Scientist: Which part of the target does this binder cover? The target is a bacterial SET domain-containing protein, and the binder is a 65-residue helical minibinder.
Target sequence: MKNPDKSPVIDQPASGILEIPRPTRSEVVGVIRAAREYRLVAICPIPAGDLLFRIEGVQTTTPTRYSLQIGENLHVDLSGGHSTEEILDRYFWRFMNHSCAPNSLIRDREVVARRDIQPWESVTFDYNTTEWDMAEPFSCGCGSVDCLGIIRGLRYLTSSQRERLGTVASHLRRHMPGECRVPAGTSQA
Starting binder sequence: MSSSKSREEIIKFLRKLIKIFSEIVMDLKKELREEGDNEGIRELIEEIARFILYLLYLISQLSEQ

Predicted starting complex, target first:
């Protein structure tokens, strides 16, 4: 799973029961905190192809640990000054963890299910499908046969690895092998 | 002093509650689509989703044994 590095969400002083799950405004997903790691989880079953939510934020040219790349030199992030409640209600997309075998993908700032997602599953996507050159690479511990090991962005993947990704964000399409440059809807799970 | 059989029956009951409340959420969402935006209905959906998530959390804790 993703590096257990701390989320930007404020850590509350202990009163014992600080791990109470919180739904998001979308009611499809909720944020949980376990073992000092935040995760975004499905509340209800989500069929393959369904929209989970849209990604909101301010646009910036400076990538950070939790920013999401949305264009060639463009990222979405927070402007700062948001309350914990606002982060959990509007900016909860920041709690999506990486998976080399993800259940979701990002298409034009929409998070879409790649396969059926069961309640309590972490909502995951492959960070290499949006990020060209990540600000903060990390070691992936998913253990899958095709695990990439170090998650650094599409720039560092071989042609074979890029082919296995299938669908990537539009700003990355020109970097894909010829067979994989087709528009969204042709990727393999 | 609970047994693993008693724990499994509690989990079964929690799953039934989740099913019931999930259906209520689905009906409320249908109402929003058909009748337009309604802050009270949105708030109710959020409260029920919080409850469902908490029930899922409880099942997760009970299953760790």
């Amino acid at each position: 799973m993703k590096n257990p590095d701390k989320s930007p969400v404020i850590d509350q002083p202990a009163s014992g029961i600080l791990e109470i799950p919180r739904p998001t405004r979308s009611e499809v997903v909720g944020v949980i905190r376990a073992a000092r790691e935040y995760r975004l989880v499905a509340i209800c079953p989500i069929p393959a192809g369904d929209l989970l939510f849209r990604i909101e934020g301010v646009q910036t040219t400076t990538p950070t640990r939790y920013s999401l790349q949305i264009g060639e030199n463009l990222h979405v992030d927070l402007s700062g000054g948001h309350s914990t409640e606002e982060i959990l209600d509007r900016y909860f997309w920041r709690f999506m963890n990486h998976s080399c075998a993800p259940n979701s993908l990002i298409r034009d700032r929409e998070v879409v299910a790649r396969r059926d997602i069961q309640p309590w599953e972490s909502v995951t996507f492959d960070y290499n499908t949006t990020e060209w050159d990540m600000a903060e690479p990390f070691s992936c511990g998913c253990g899958s046969v095709d695990c990439l090991g170090i998650i650094r962005g599409l720039r560092y993947l071989t042609s074979s690895q890029r082919e296995r990704l299938g669908t990537v964000a539009s700003h990355l399409r020109r970097h894909m092998p010829g067979e994989c440059r087709v528009p969204a809807g042709t990727s393999q799970a | 002093m609970s047994s693993s059989k008693s724990r499994e029956e509690i989990i079964k009951f929690l799953r039934k509650l989740i099913k019931i409340f999930s259906e209520i959420v689905m009906d409320l969402k249908k109402e929003l689509r058909e009748e337009g935006d309604n802050e009270g209905i949105r708030e109710l959906i959020e409260e029920i989703a919080r409850f469902i998530l908490y029930l899922l959390y409880l099942i997760s804790q009970l299953s760790e044994q």

Colleague: A mostly nonpolar patch of strands and loops. On the target, Pro21, Pro23, Ile32, Val41 and Ile43 offer greasy surface, Pro119 and Trp120 form a second nonpolar area, and charge comes from Glu27, Arg22, Arg33 and Arg39. The starting binder lays helix 2 across this, with Leu53 and Leu56 among its main contacts. Every structure here is a model, and whether a change helps or hurts binding is a computed call that no experiment has checked.

Scientist: The first variant has two swaps, Lys29 to Gln on helix 1 and Ala49 to Lys on helix 2. Lys29 only grazes the target near Glu27, and Ala49 has light contact with Pro23, Glu27 and Ile43. Stronger or weaker?

Colleague: Stronger, by prediction, so this variant becomes the reference. Gln29 now rests against the target's Glu27. Lys49 lies on Pro23 and Ile43 and hydrogen-bonds to the backbone of Thr24 and Ser26. A long, polar-tipped side chain probably suits that loop better than alanine, though the two swaps aren't separated.

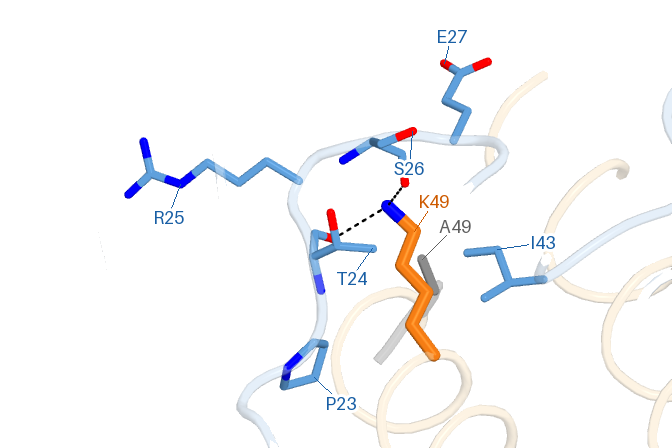
Ala49 to Lys beside the target's Pro23, Thr24, Ser26 and Ile43, with the old side chain in gray, the new one in orange and target residues in blue. Throughout, dashed lines are the polar contacts of just the one model drawn; the text counts only contacts that most of the models share.

Scientist: Next, Leu53 to Thr with Glu64 to Lys, both on helix 2. Leu53 sits on the target's Pro23, Gly30, Ile32 and Ile43, and Glu64 lies against Ala35. Does this improve complementarity?

Colleague: No, predicted binding worsens by a wide margin, and the reference stays. The model no longer settles on a docked position, so there are no new contacts to read. Threonine is smaller and more polar than leucine, a likely handicap on a nonpolar surface, but the Glu64 swap may share the blame.

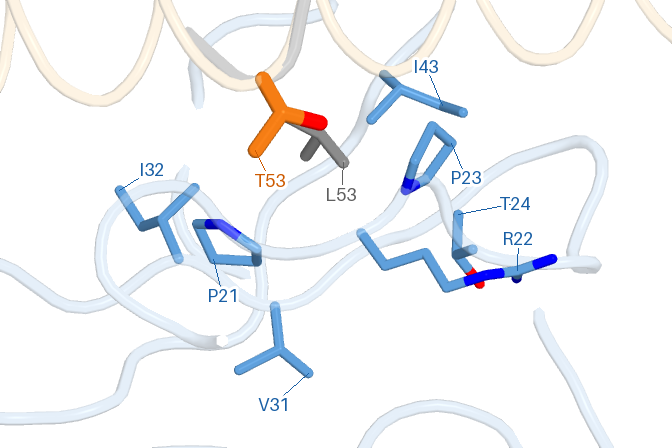
Leu53 to Thr, with the variant laid onto the earlier design's pose, near the target's Pro21, Pro23, Ile32 and Ile43.

Scientist: Arg15 to Tyr, alone. Arg15 is on helix 1 and packs against the target's Trp120. How do you rate it?

Colleague: Harmful, most likely, and strongly so in the predictions. The reference is unchanged. No reliable placement comes out for the variant. Tyrosine gives up arginine's positive charge, which may matter beside Trp120's electron-rich ring.

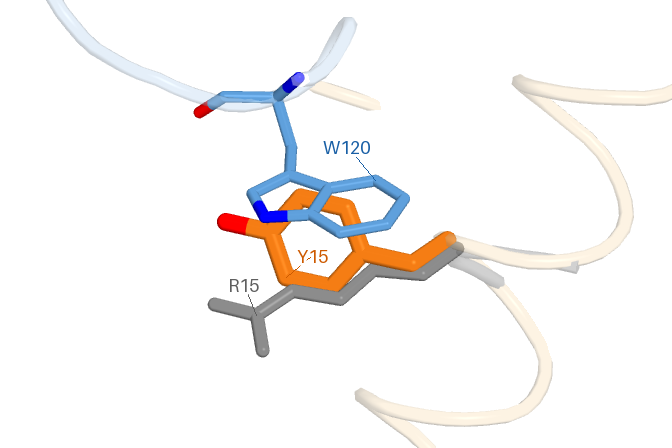
Arg15 to Tyr, with the variant laid onto the earlier design's pose, near the target's Trp120.

Scientist: Lys19 to Met, one helical turn along. Lys19 hydrogen-bonds to the target's Gln118 and lies on Pro119 and Trp120. Is the result a stronger binder?

Colleague: Much weaker, as predicted, so the reference holds. The modelled complex loses its definite arrangement. Methionine is also long, but it has no charge and can't replace lysine's hydrogen bond, which is the likely cost.

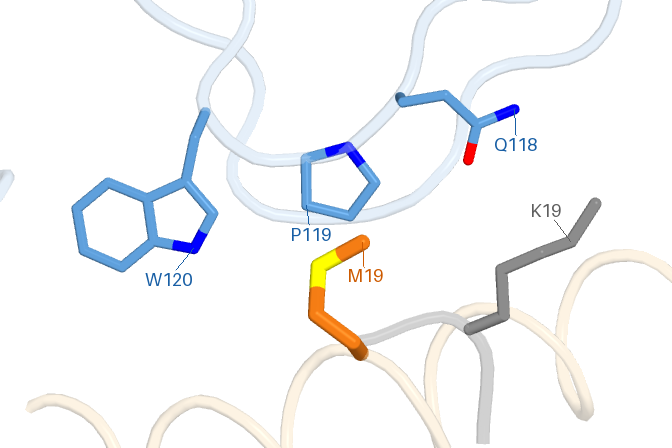
Lys19 to Met near the target's Gln118, Pro119 and Trp120.

Scientist: Ser22 to Gly on helix 1, together with Tyr57 to Leu on helix 2. Ser22 touches the target's Cys44, and Tyr57 packs on Arg33. Is the fit any better?

Colleague: No, predicted binding is about the same, and the reference is kept. Gly22 has only slight contact with Ile43, Cys44 and Pro45, while Leu57 moves onto Pro21 and Ala34. Leucine can probably use the nonpolar surface there, but a small gain and a small loss could also be cancelling out.

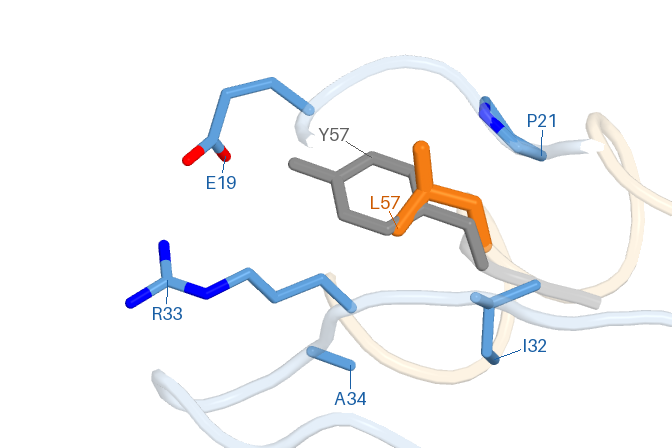
Tyr57 to Leu near the target's Pro21, Ile32, Arg33 and Ala34.

Scientist: Gln29 to Arg with Glu46 to Tyr. Gln29 rests on the target's Glu27, and Glu46 just reaches Pro23. Beneficial or harmful?

Colleague: Harmful, most likely, with a large predicted drop. The reference stands. The variant has no dependable docked pose. The contacts don't explain this: an arginine near Glu27 looks reasonable on charge, and Glu46 was doing little. Neither swap can be blamed on its own.

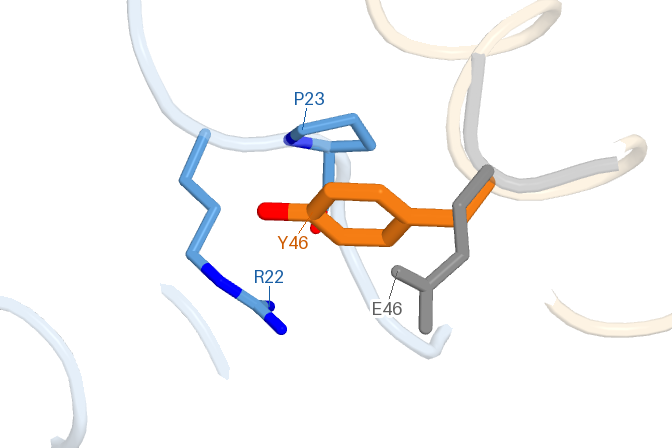
Glu46 to Tyr, with the variant laid onto the earlier design's pose, near the target's Arg22 and Pro23.

Scientist: Arg15 to Lys, with Ser60 to Val near the end of helix 2. Arg15 packs on the target's Trp120, and Ser60 makes faint contact with Ile32, Ala34 and Arg39. Stronger or weaker?

Colleague: Stronger, by prediction, and this becomes the new reference. Lys15 keeps both the positive charge and the Trp120 contact. Val60 now packs on Ala34 and Arg39, and Gln29 picks up a hydrogen bond to Glu27's backbone. Valine's larger nonpolar surface is a plausible source of the gain, but the pair was made together.

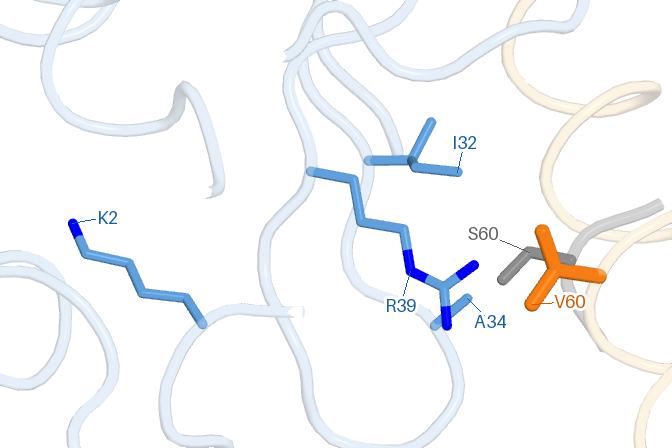
Ser60 to Val near the target's Ile32, Ala34 and Arg39.

Scientist: Back to Leu53, this time to Phe and alone. Leu53 covers the target's Pro21, Arg22, Pro23, Gly30, Ile32 and Ile43. Does the bigger side chain fit better?

Colleague: No, it is predicted to bind far worse, and the reference remains. Phe53 keeps most of those contacts but loses Ile32, and Gln29's hydrogen bond to Glu27 disappears. The ring may be too bulky for the site, though the contacts alone don't account for so large a drop.

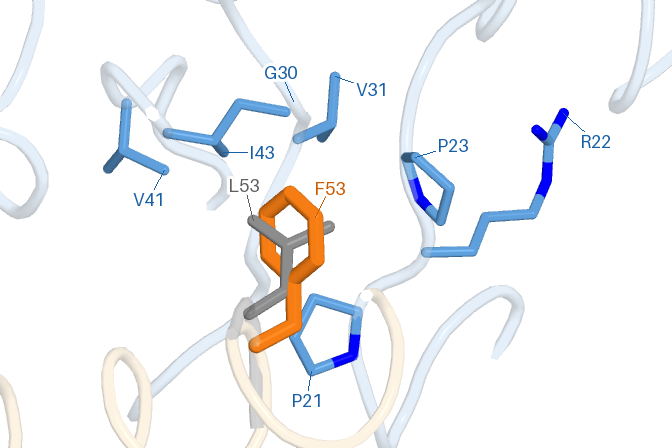
Leu53 to Phe near the target's Pro21, Pro23, Gly30 and Ile43.

Scientist: Lys49 to Ile with Glu64 to Ile. Lys49 packs on the target's Pro23 and Ile43 and hydrogen-bonds to Ser26's backbone. Glu64 forms a salt bridge with Arg39. Your rating?

Colleague: Harmful, most likely, and by a lot, so the reference is retained. The predicted pose falls apart. Isoleucine can't make either polar interaction, which probably counts against both swaps, in proportions we can't tell.

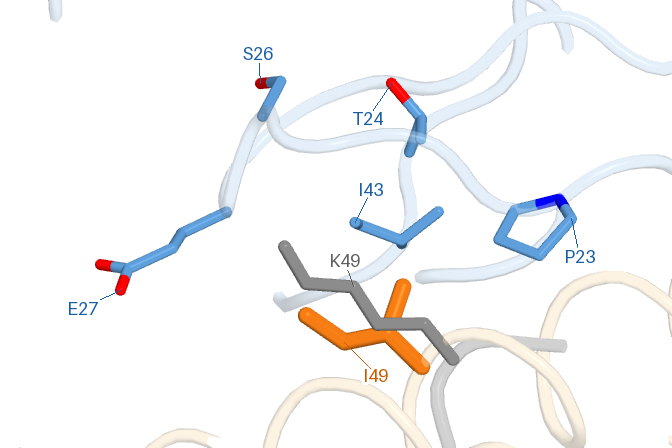
Lys49 to Ile near the target's Pro23, Thr24, Ser26 and Ile43.

Scientist: Lys15 to Phe with Ile52 to Gln. Lys15 is on the target's Trp120, and Ile52, on helix 2, is on Ile43. A stronger binder?

Colleague: No, a far weaker one in the predictions. The reference doesn't move. Nothing firm can be said about the new contacts, because the docking is uncertain. One swap removes a charge beside Trp120 and the other puts a polar group against nonpolar Ile43. Either could hurt.

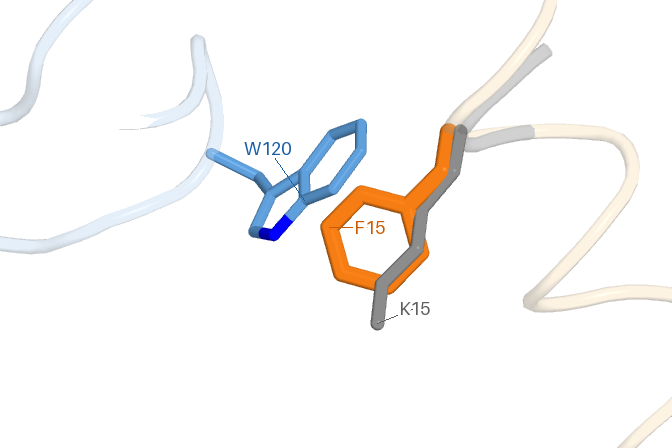
Lys15 to Phe, with the variant laid onto the earlier design's pose, near the target's Trp120.

Scientist: Lys15 to Glu with Leu56 to Gln. Lys15 packs on Trp120, and Leu56 packs on the target's Val41 and Trp120. Does complementarity improve?

Colleague: No, binding is predicted to worsen greatly, and the reference carries on. Again the model gives no trustworthy pose. Both swaps seem unsuited to the spot, a negative charge by Trp120's ring and a polar side chain on a nonpolar surface, but they can't be told apart.

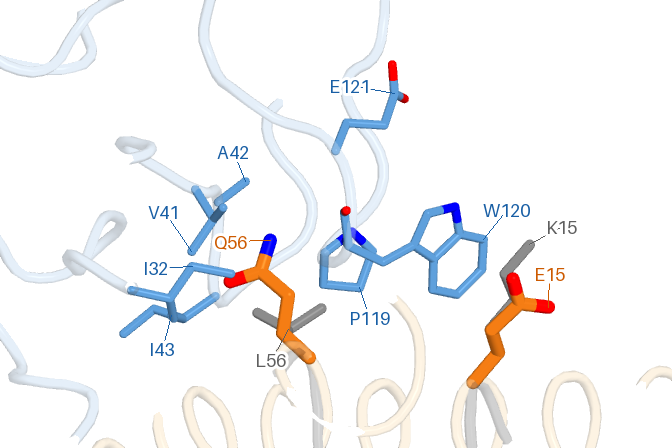
Lys15 to Glu and Leu56 to Gln, with the variant laid onto the earlier design's pose, near the target's Val41, Ile43, Pro119 and Trp120.

Scientist: Lys49 to Pro, alone, at the residue that lies on Pro23 and Ile43 and bonds to Ser26's backbone. How does that rate?

Colleague: Harmful, most likely, with a large predicted loss. The reference is as before. The binder has no well-defined seat on the target. Proline tends to break helices, and position 49 is within helix 2, so the damage may go beyond the lost lysine contacts.

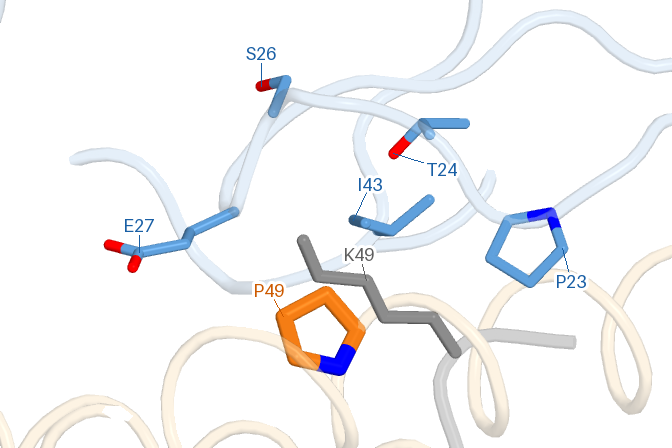
Lys49 to Pro near the target's Pro23, Thr24, Ser26 and Ile43.

Scientist: Lys19 to Asp with Tyr57 to Phe. Lys19 packs on the target's Trp120, and Tyr57 on Pro21, Arg33 and Ala34. Stronger or weaker?

Colleague: Weaker, by prediction, though not drastically. The reference stays put. Asp19 hardly reaches Pro119 and Trp120, and Phe57 keeps Arg33 and Ala34 but not Pro21. The short, negative aspartate is a likely contributor, but the pairing leaves that open.

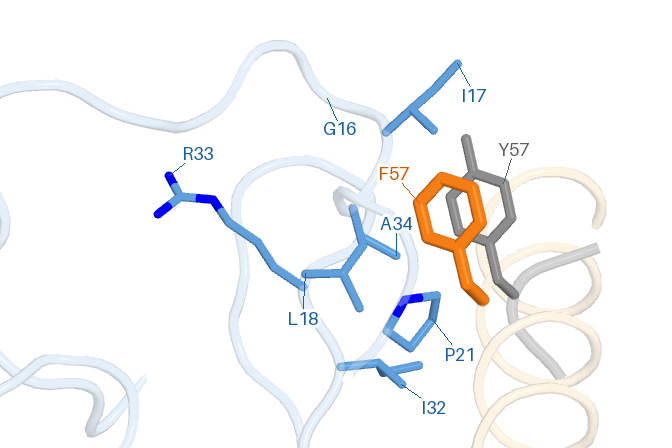
Tyr57 to Phe near the target's Pro21, Ile32, Arg33 and Ala34.

Scientist: Lys49 to Phe with Ile52 to Tyr. Lys49 has its Pro23, Ile43 and Ser26 contacts, and Ile52 sits on the target's Ile43. Any better fit?

Colleague: No, the predictions put it far worse, and the reference is untouched. No consistent binding arrangement emerges. Two large aromatic rings may simply be too much bulk here, and Lys49's hydrogen bond can't be made by phenylalanine.

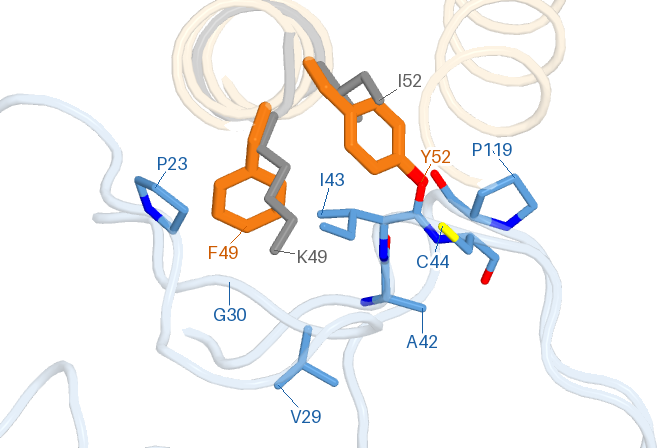
Lys49 to Phe and Ile52 to Tyr, with the variant laid onto the earlier design's pose, near the target's Pro23, Gly30, Ile43 and Cys44.

Scientist: Ser22 to Phe, alone. Ser22 packs on the target's Cys44. Beneficial?

Colleague: Harmful, most likely, and severely so as modelled. The reference persists. The variant's position on the target can't be pinned down. Phenylalanine is much larger than serine, so crowding near Cys44 is the likely trouble.

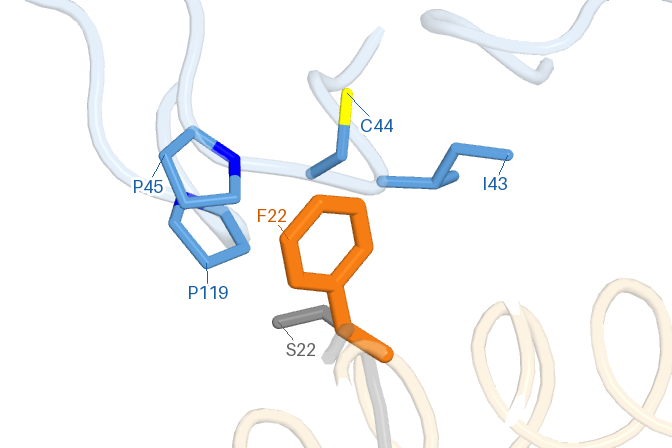
Ser22 to Phe near the target's Ile43, Cys44, Pro45 and Pro119.

Scientist: Leu53 to Val with Leu56 to Phe. Leu53 covers the target's Pro21 to Pro23 stretch, Gly30, Ile32 and Ile43, and Leu56 packs on Val41 and Trp120. Would this bind more strongly?

Colleague: Less strongly, by prediction, and the reference is kept. The binder docks in a different pose. Val53 touches only Pro23 and Glu27, while Phe56 reaches Pro21, Pro23, Ile43 and Trp120. The smaller valine probably covers less, but the shifted pose makes it hard to assign blame.

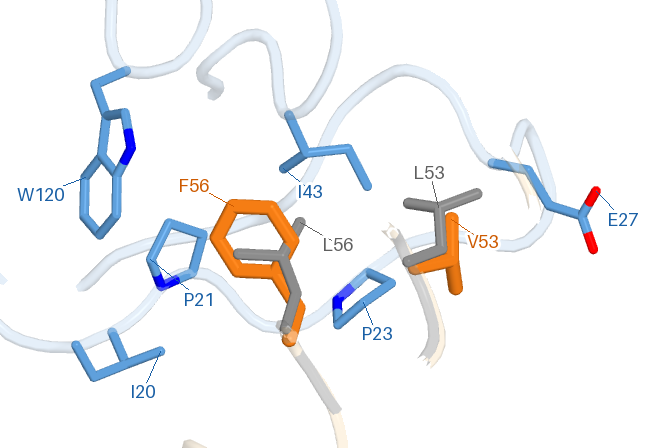
Leu53 to Val and Leu56 to Phe, with the old binder laid onto the new pose, near the target's Pro21, Pro23, Ile43 and Trp120.

Scientist: Leu56 to Ile, alone, at the same Val41 and Trp120 contact. Does it improve the match?

Colleague: Yes, predicted binding improves by a large margin, and this variant becomes the reference. Ile56 packs on the same two target residues, and Val60 even loses its contact with Arg39. The contacts therefore don't explain the gain. Isoleucine is equally nonpolar but differently shaped, which may help it fit.

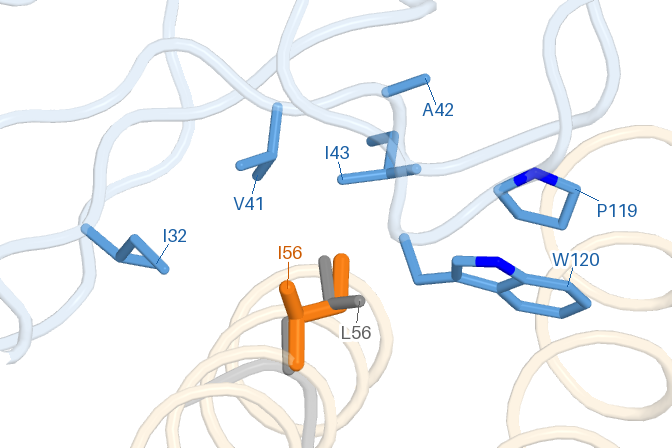
Leu56 to Ile near the target's Val41, Ile43, Pro119 and Trp120.

Scientist: Leu32 to Ala on helix 1 with Asn38 to Asp in the loop. Neither has a lasting contact with the target. Your rating?

Colleague: Neutral, most likely, so the reference is not replaced. The new residues don't touch the target either. Gln61's hydrogen bond to Ala35's backbone is lost in this model, with little predicted effect. Distance from the interface probably explains the flat result.

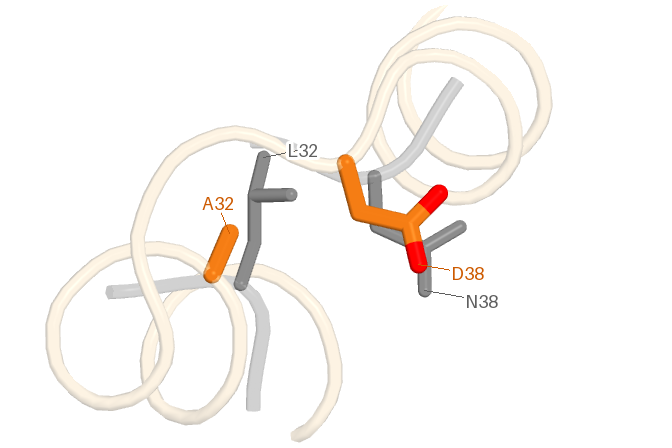
Leu32 to Ala and Asn38 to Asp, with no target residue close enough to be drawn.

Scientist: So which design ends up best?

Colleague: The one with Leu56 to Ile, which also carries Arg15 to Lys, Lys29 to Gln, Ala49 to Lys and Ser60 to Val. It is predicted to bind far better than the start.
Final binder sequence: MSSSKSREEIIKFLKKLIKIFSEIVMDLQKELREEGDNEGIRELIEEIKRFILYLIYLIVQLSEQ

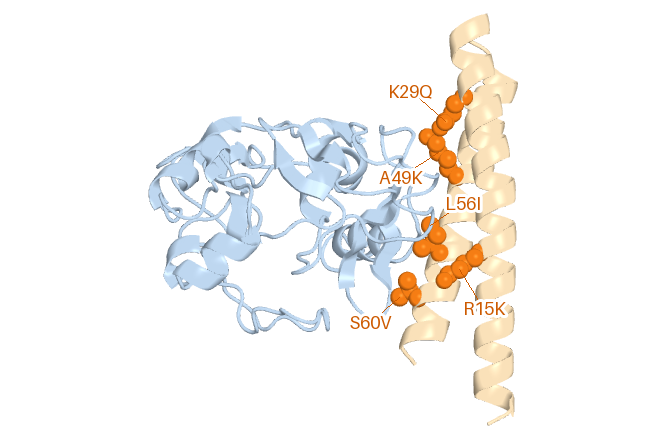
The whole final complex, with the target in pale blue, the binder in pale orange and the side chains that differ from the start as orange spheres.

Scientist: What does this target want from a binder?

Colleague: The predictions favor a nonpolar core on helix 2. Position 53 wants leucine: phenylalanine alone does far worse, and threonine and valine also lose, though each in a pair. Position 56 wants isoleucine over leucine, while glutamine and phenylalanine fail there in pairs. Ile52 is best left alone, as both variants that change it do badly, again with partners.

Around that core, positive charge is favored near the target's Trp120. Lysine works at 15 and 19, and losing it to tyrosine at 15 or methionine at 19 is costly even as a single swap. Position 49 favors lysine, which reaches the loop at Pro23 to Ser26; proline there is bad by itself. Glu64 is worth keeping for its salt bridge with Arg39, on weaker, paired evidence. Position 60 seems to welcome valine, and 29 glutamine, with the same caution.

Position 22 should stay small, since phenylalanine alone is heavily penalized. Position 57 looks more tolerant. Above all, avoid bulky rings where the fit is close, polar groups against the nonpolar core, and the assumption that keeping the contacts keeps the binding: Leu53 to Phe retains most of its contacts and is still predicted to fail.